Client: My target is a nuclear transport factor 2 family protein from Burkholderiaceae: MEDHLLILHLLQDYLDALHKGDATSLSEVFDADAAVIGMVRGEAVHKPVATYLDGVANRKSPQALGEPYRMQILSVQVVGHIASANVHVPLLGNNYYNFLSLRKRDGRWWIVNKLYAHVDT

My starting design is an antibody Fv: VH: EVQLLESGGGLVQPGGSLRLSCAVSGITVNNLAINWVRQAPGKGLEWIGIIADEELINYATWAKGRFTISRDNSKNTVYLQMNSLRAEDTAVYYCARLRLGRNYGYALTLWGQGTLVTVSS VL: DIQMTQSPSSVSASVGDRVTITCQSSPSIDSSALSWYQQKPGKAPKLLIYEASSLKSGVPSRFSGSGSGTDFTLTISSLQPEDFATYYCGGFDSKNLPFTFGGGTKVEIK

Predicted starting complex, target first:
């Protein structure tokens, strides 16, 4: 299997889980020690993935609110056992962009870092 | 609702060229892995190739060199460029979505209606 | 490239009959990569079964899939008049990225 296709598969799972607010499915694409780091309207964010997942579980999802699915994969770059991905994640009134860092471990890809920002339009 | 629509088929002389289009509606093409599949009259299904993004394009061995798959994100469209056409290339050409993510594995979940290409003097 | 060998090439059966179609891959493939399609004359194929045994939404429960490794089976438990069609297995090669179809099985109702 081409590693690029495996990462596209993982990214689609990631975006679908975000839309559905499915924290269980999200937890299956993140490394347990992953960090979520970002900037939202001037507020810095730095939290472990477990805290991030709890937040996803305790909010109304985009799907529950009837939001259209507008997320898209922008790019993927793979170098050996590491990769980066850029995704556009407009949801819940925010225009997010994510820079995801990924690592292959035991034949499986994991998100090890999510760096994100809201970008005003 | 996500839909795929092929166009660009018709009559072409041997040695000629033709470009087929697969128009995608209801979702951005960035989030799809689009396949081309053909079926000669009275024959079975034959896979041609896939584009998941610009760095992940692959072809059946027989199609390499004559057929090229590309994508134009601004038009939400995937193309199949066919060169040096022969009588045996006469077929109905389908585009089909390979659904990424855990819920459908590597199946061709959505098909267009097909477009007929006839290669004849 | 994967080779998908599908049998029988055709079957003639009565309404209510159990129909079994087989597909063999060479080399073996993951069950997640095996799917079954139905095609009626003049129409595009439709996905019936994905991941070897999972029914696509809206597919009648008389269709079922099973198997793993090299041997996969599609079963129609009680054939209906609308099941007249050609059926294809499809396999995705997770190592080399090509998709391959079996040769097809034409199901004719007596």
């Amino acid at each position: 299997m081409e590693d690029h296709l495996l990462i596209l598969h993982l990214l689609q799972d990631y975006l679908d889980a975000l839309h559905k607010g499915d924290a269980t499915s999200l937890s299956e694409v993140f490394d347990a020690d992953a960090a979520v780091i970002g900037m939202v309207r001037g507020e810095a964010v730095h939290k472990p993935v477990a805290t991030y997942l709890d937040g996803v579980a305790n909010r109304k999802s985009p799907q529950a609110l009837g939001e259209p699915y507008r997320m898209q994969i922008l790019s993927v770059q793979v170098v050996g056992h590491i990769a980066s991905a850029n995704v556009h994640v407009p949801l819940l009134g925010n225009n997010y962009y994510n820079f995801l860092s990924l690592r292959k471990r035991d034949g499986r890809w994991w998100i090890v870092n999510k760096l994100y920002a809201h970008v005003d339009t | 609702e996500v839909q795929l629509l092929e166009s660009g088929g018709g009559l072409v002389q041997p040695g000629g060229s033709l470009r087929l289009s697969c128009a995608v509606s209801g979702i951005t093409v960035n989030n799809l892995a689009i396949n081309w599949v053909r079926q000669a009259p009275g024959k079975g299904l034959e896979w041609i190739g896939i584009i998941a993004d610009e760095e992940l394009i692959n072809y059946a061995t027989w199609a390499k060199g004559r057929f090229t798959i590309s994508r134009d994100n601004s038009k939400n469209t995937v193309y199949l460029q066919m060169n040096s056409l022969r009588a045996e290339d006469t077929a109905v050409y389908y585009c089909a979505r390979l659904r990424l993510g855990r819920n459908y594995g590597y199946a061709l979940t959505l098909w267009g209606q097909g477009t007929l290409v006839t290669v004849s003097s | 490239d994967i080779q998908m060998t599908q049998s029988p090439s055709s079957v003639s059966a009565s309404v209510g009959d159990r129909v079994t179609i087989t597909c063999q891959s060479s080399p073996s493939i993951d069950s997640s990569a095996l799917s079954w399609y139905q095609q009626k004359p003049g129409k595009a194929p439709k996905l019936l079964i994905y991941e070897a045994s999972s029914l696509k939404s809206g597919v009648p429960s008389r269709f079922s899939g099973s198997g793993s490794g090299t041997d996969f089976t599609l079963t129609i438990s009680s054939l209906q008049p609308e099941d007249f069609a050609t059926y294809y297995c499809g396999g995705f090669d997770s190592k080399n990225l090509p998709f391959t179809f079996g040769g097809g099985t034409k199901v004719e109702i007596k």

How does it sit on the target?

Consultant: Numbering sequentially along each chain, heavy L100, heavy Y106, light F92 and light L97 together cover target M1, L5, L8, H9 and Q12, a mostly helical stretch. Heavy R99 and R102 form salt bridges with acidic target residues. CDR-H2 lies against target H4, and heavy N31 hydrogen-bonds to the backbone of target M71 and I73. These structures, and every verdict on binding, are computed rather than measured.

Client: The first trial is A to S at heavy position 33, in CDR-H1, where alanine has no consistent contact. Is the variant a stronger or weaker binder?

Consultant: Neither: it is predicted to be about on par with the start, so alanine stays. Serine hydrogen-bonds to target H9, but the pose shifts. CDR-H1 gains contacts while heavy D53 and L100 lose packing, and these effects may cancel.

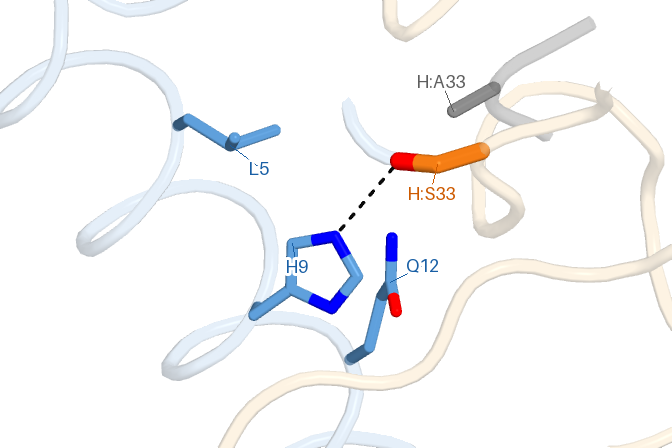
A to S at heavy position 33, with the old side chain gray, the new one orange, and target L5, H9 and Q12 blue. The close-ups each come from a single predicted structure, whose polar contacts are dashed; the discussion ignores those that don't recur across predictions.

Client: Heavy Y106, in CDR-H3, rests against target L5 and H9. What would you expect Y to A there to do to binding?

Consultant: Probably weaken it, by the prediction, so tyrosine stays. No reliable pose emerges with alanine. I infer that the ring covers the helix in a way a methyl group cannot.

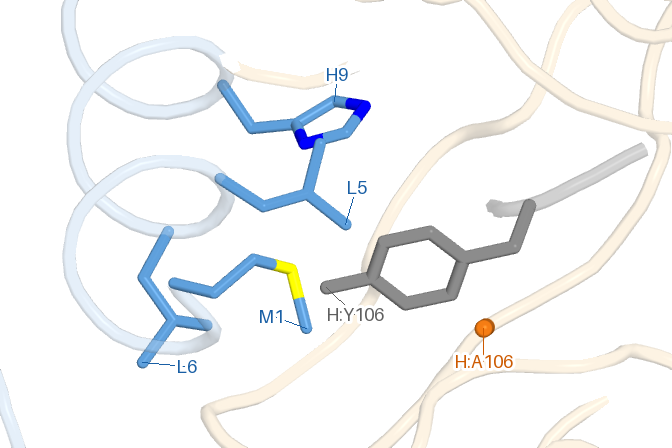
Y to A at heavy position 106, with target M1, L5, L6 and H9.

Client: In CDR-L3, light S94 grazes target E2, and light L97 lies on target M1 and L5. What do S to I at position 94 and L to V at position 97 together do to affinity?

Consultant: They raise predicted affinity, and both are carried forward. Light I94 packs against target E2, while light V97 has no steady contact in this model. Heavy T28 gains a hydrogen bond to target Q72, and heavy L100 trades target Q12 for L5. Isoleucine's larger surface may help, but neither change is tested alone, so neither gets the credit.

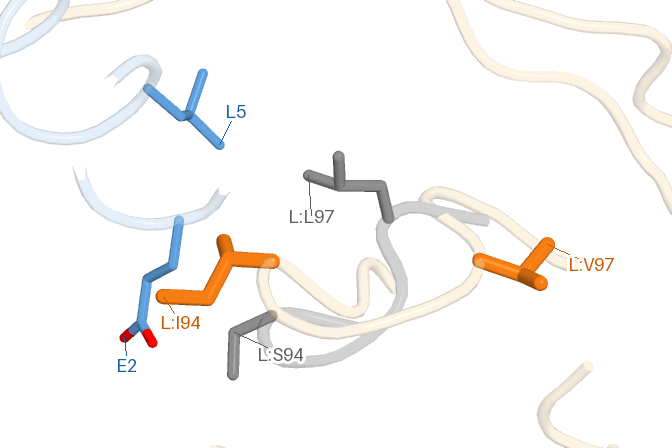
S to I at light position 94 and L to V at light position 97, with target E2 and L5 and the old binder overlaid on the new pose.

Client: Heavy D53, in CDR-H2, touches and hydrogen-bonds to target H4. Is D to Y there beneficial, detrimental or neutral?

Consultant: Detrimental, with a large predicted loss against the best design so far, so it is dropped. The variant cannot be placed with confidence. The ring may simply be too bulky for the space beside target H4.

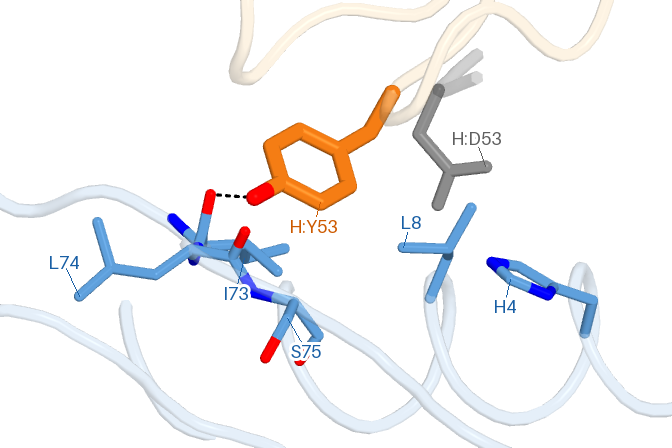
D to Y at heavy position 53, with target H4, L8, I73, L74 and S75.

Client: Heavy T28, in CDR-H1, now hydrogen-bonds to target Q72. Does T to F at position 28 make a stronger or weaker binder than the best design so far?

Consultant: Much stronger, as modelled, and the change is kept. Phenylalanine lies against target R70 and Q72, whose long side chains plausibly give a flat ring a good packing surface. New hydrogen bonds from heavy N30 to target Q72 and from heavy R102 to target S25 may contribute.

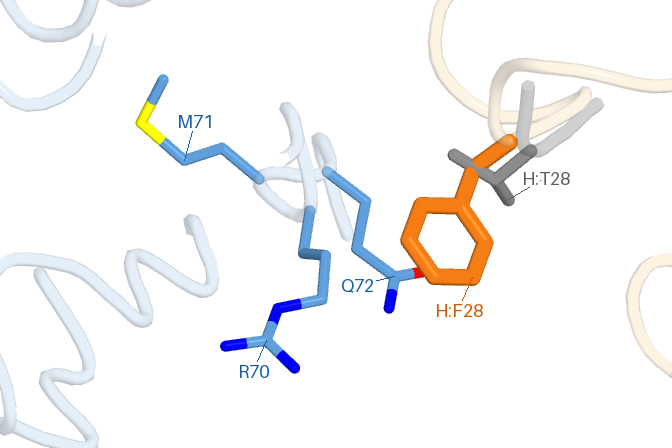
T to F at heavy position 28, with target R70, M71 and Q72.

Client: Heavy G101, in CDR-H3, hydrogen-bonds through its backbone to target H9. What should I expect from G to K there?

Consultant: Weaker predicted binding, so glycine stays. Lysine forms a salt bridge with target D16, but heavy R99 loses its own bridge to that residue. The lysine also sits near target K20, and heavy R102 nears target R108. It seems to trade one bridge for another while adding repulsion.

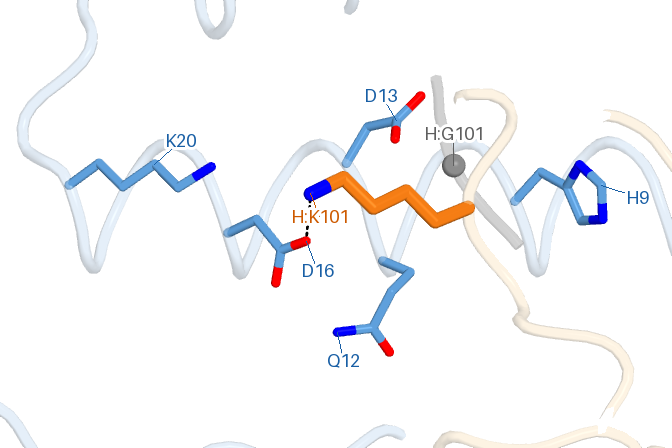
G to K at heavy position 101, with target H9, D13, D16 and K20.

Client: Returning to heavy D53 and its contact with target H4, what does D to A at position 53 do to affinity?

Consultant: It leaves computed affinity about the same, and is not adopted. Alanine hydrogen-bonds to target H4 through its backbone and touches target L8, while heavy E54 picks up target S75 and V76. Taken with the tyrosine result, this suggests that fitting the space matters more than charge.

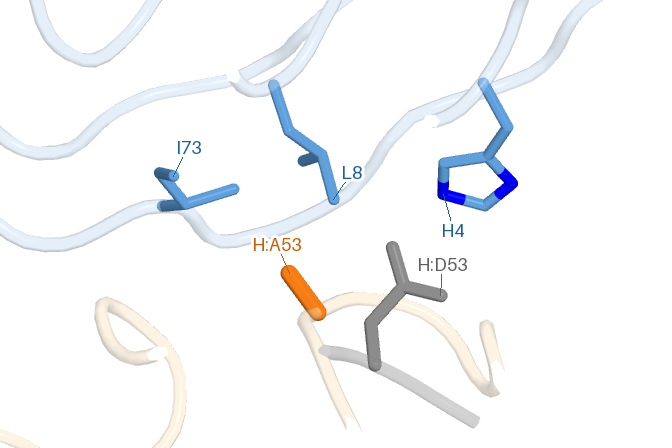
D to A at heavy position 53, with target H4, L8 and I73.

Client: Heavy F28 lies against target R70 and Q72. Which label fits F to E at position 28: beneficial, detrimental or neutral?

Consultant: Detrimental, by a wide predicted margin, so phenylalanine remains. Glutamate only brushes target Q72 and forms no salt bridge with target R70. This spot apparently rewards packing, and a nearby opposite charge does not guarantee a pairing.

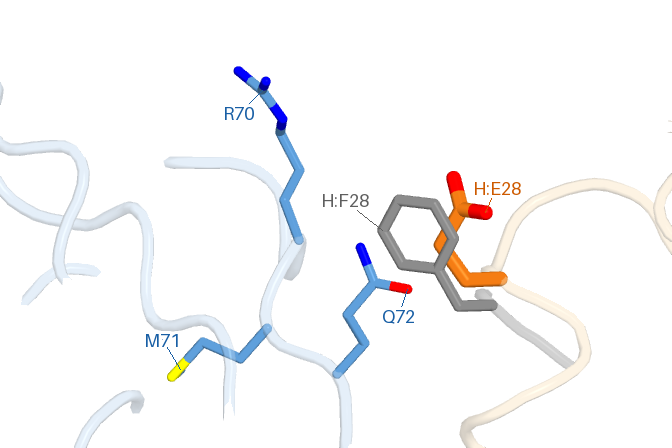
F to E at heavy position 28, with target R70, M71 and Q72.

Client: Heavy R102, in CDR-H3, has a backbone hydrogen bond to target D13, touches and hydrogen-bonds to target S25, and forms a salt bridge with target E28. Is the variant with R to P there stronger or weaker?

Consultant: Weaker in the prediction, so arginine stays. Proline rests on target D13 and D16 but makes none of those polar interactions. It lacks a backbone NH and restricts the loop's shape, either of which could cost the bond to target D13.

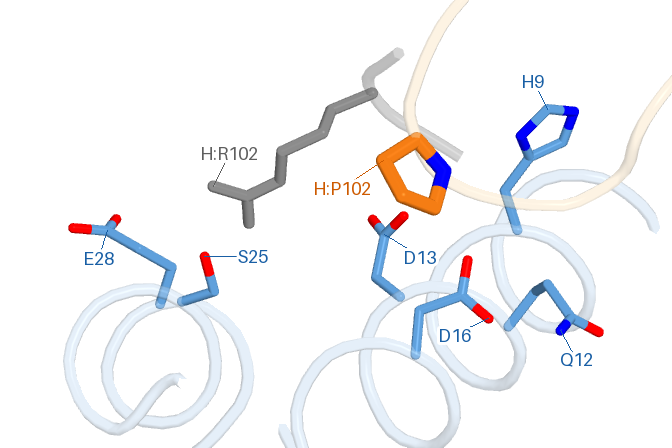
R to P at heavy position 102, with target D13, D16, S25 and E28.

Client: Heavy G101 bonds to target H9, and heavy Y106 covers target L5 and H9. What would you expect from G to N at position 101 together with Y to H at position 106?

Consultant: The pair is expected to weaken binding, and neither is kept. Asparagine hydrogen-bonds to target D13, heavy R102 loses its backbone bond to that residue, and histidine makes no lasting contact. Lost packing or rearranged loop contacts could be responsible; this trial cannot separate them.

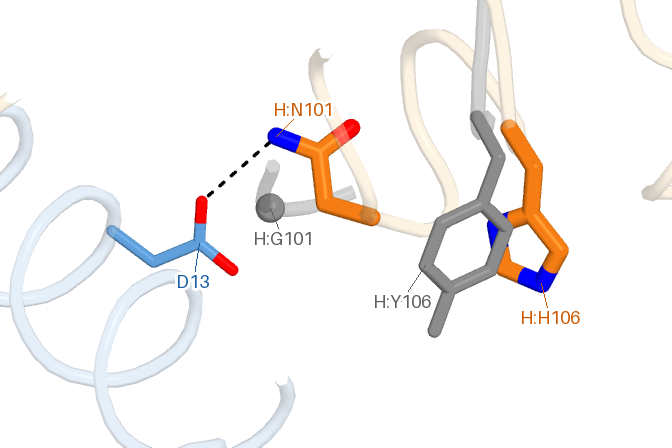
G to N at heavy position 101 and Y to H at heavy position 106, with target D13 and the old binder overlaid on the new pose.

Client: Given that heavy R102 engages target D13, S25 and E28, what does R to M at position 102 do to affinity?

Consultant: It leaves predicted affinity about where it was, so arginine is retained. Methionine gives up the salt bridge, but packs against target D13 and preserves the backbone bond to it. Compared with proline, that suggests the backbone matters more than the charge.

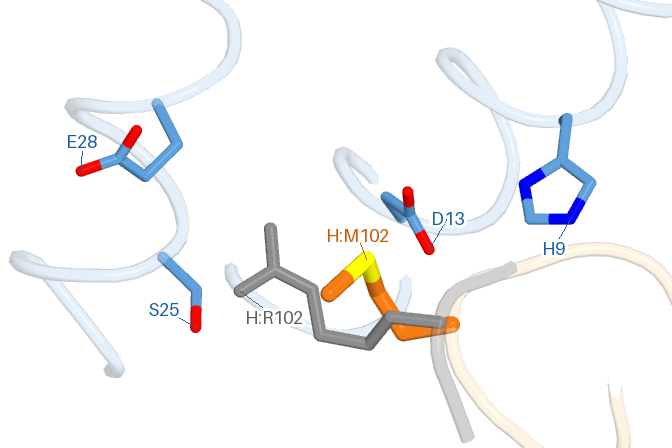
R to M at heavy position 102, with target H9, D13, S25 and E28.

Client: Heavy N103, in CDR-H3, only skims target K20. Would you label N to E at position 103 beneficial, detrimental or neutral?

Consultant: Beneficial, as computed, and it joins the best design so far. Glutamate has no stable contact, and heavy R102 loses its hydrogen bond to target S25, so the contacts do not explain the gain. Longer-range attraction to target K20 is only a possibility.

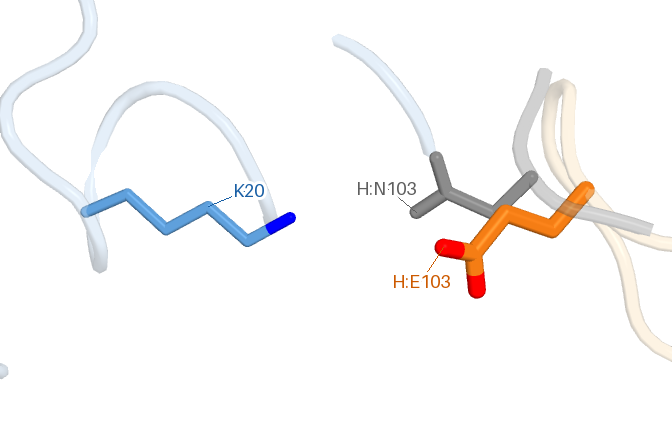
N to E at heavy position 103, with target K20.

Client: Heavy G101 still has its backbone bond to target H9. Does G to H there give a stronger or weaker binder?

Consultant: Weaker, the prediction says, so glycine remains. Histidine keeps that bond and adds packing and a hydrogen bond with target D16, but heavy R99 loses its salt bridge there. Every replacement tried at this position comes with altered contacts for its neighbours, so glycine probably helps by leaving them room.

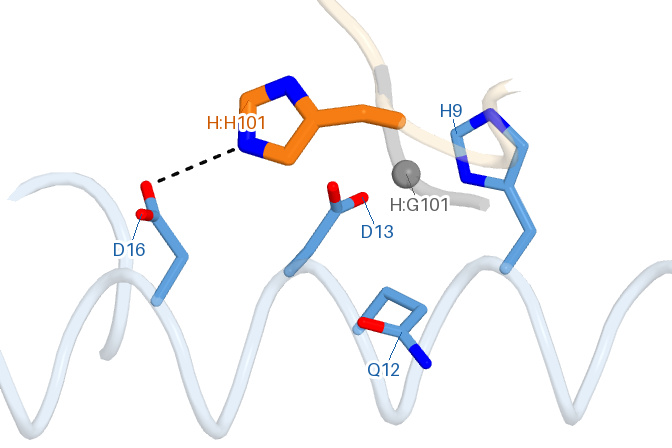
G to H at heavy position 101, with target H9, Q12, D13 and D16.

Client: Light N96, in CDR-L3, hardly reaches target M1. What would you expect N to R at position 96 to do to binding, if anything?

Consultant: Probably nothing: predicted binding is about equal, and asparagine stays. Arginine finds no regular partner, which suggests a peripheral position.

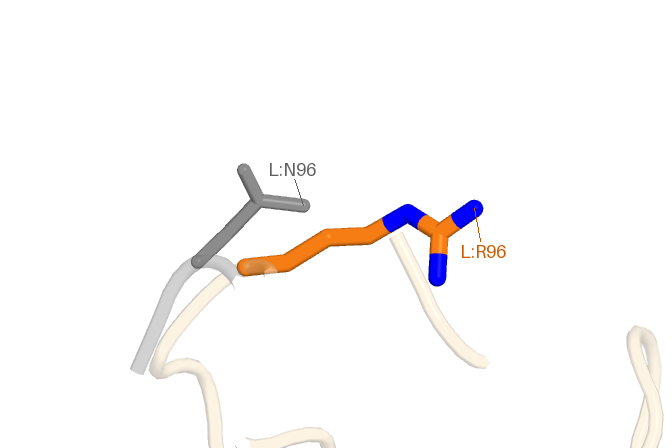
N to R at light position 96, with no target residue close enough to draw.

Client: Which design is best overall?

Consultant: The one with T to F at heavy position 28, N to E at heavy position 103, S to I at light position 94 and L to V at light position 97: VH: EVQLLESGGGLVQPGGSLRLSCAVSGIFVNNLAINWVRQAPGKGLEWIGIIADEELINYATWAKGRFTISRDNSKNTVYLQMNSLRAEDTAVYYCARLRLGREYGYALTLWGQGTLVTVSS VL: DIQMTQSPSSVSASVGDRVTITCQSSPSIDSSALSWYQQKPGKAPKLLIYEASSLKSGVPSRFSGSGSGTDFTLTISSLQPEDFATYYCGGFDIKNVPFTFGGGTKVEIK

It is predicted to bind far better than the start, with a confidently modelled interface.

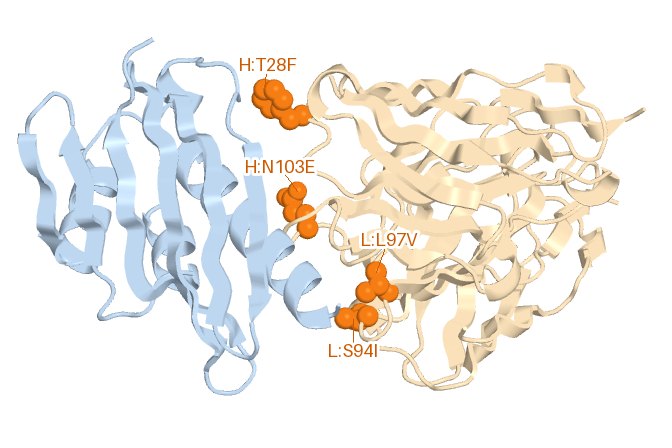
The whole final complex, with the target pale blue, the binder pale orange and the side chains that differ from the start as orange spheres.

Client: What does this target want from a binder?

Consultant: The predictions favor an aromatic ring at heavy position 28 against target R70 and Q72, with heavy N30 and N31 hydrogen-bonding to the adjacent target backbone. They favor hydrophobic cover over target L5, L8 and H9, supplied by heavy L100, heavy Y106 and light F92. In CDR-H3, they favor glycine at position 101, a backbone bond from position 102 to target D13, which arginine or methionine can provide, and heavy R99 paired with target D16. Heavy E103 and the combination of light I94 and V97 are also favored, for less clear reasons.

They argue against glutamate at heavy position 28, a bulky ring at heavy 53, proline at heavy 102, trimming heavy Y106 to alanine, and side chains at heavy 101 that take over a neighbour's partner.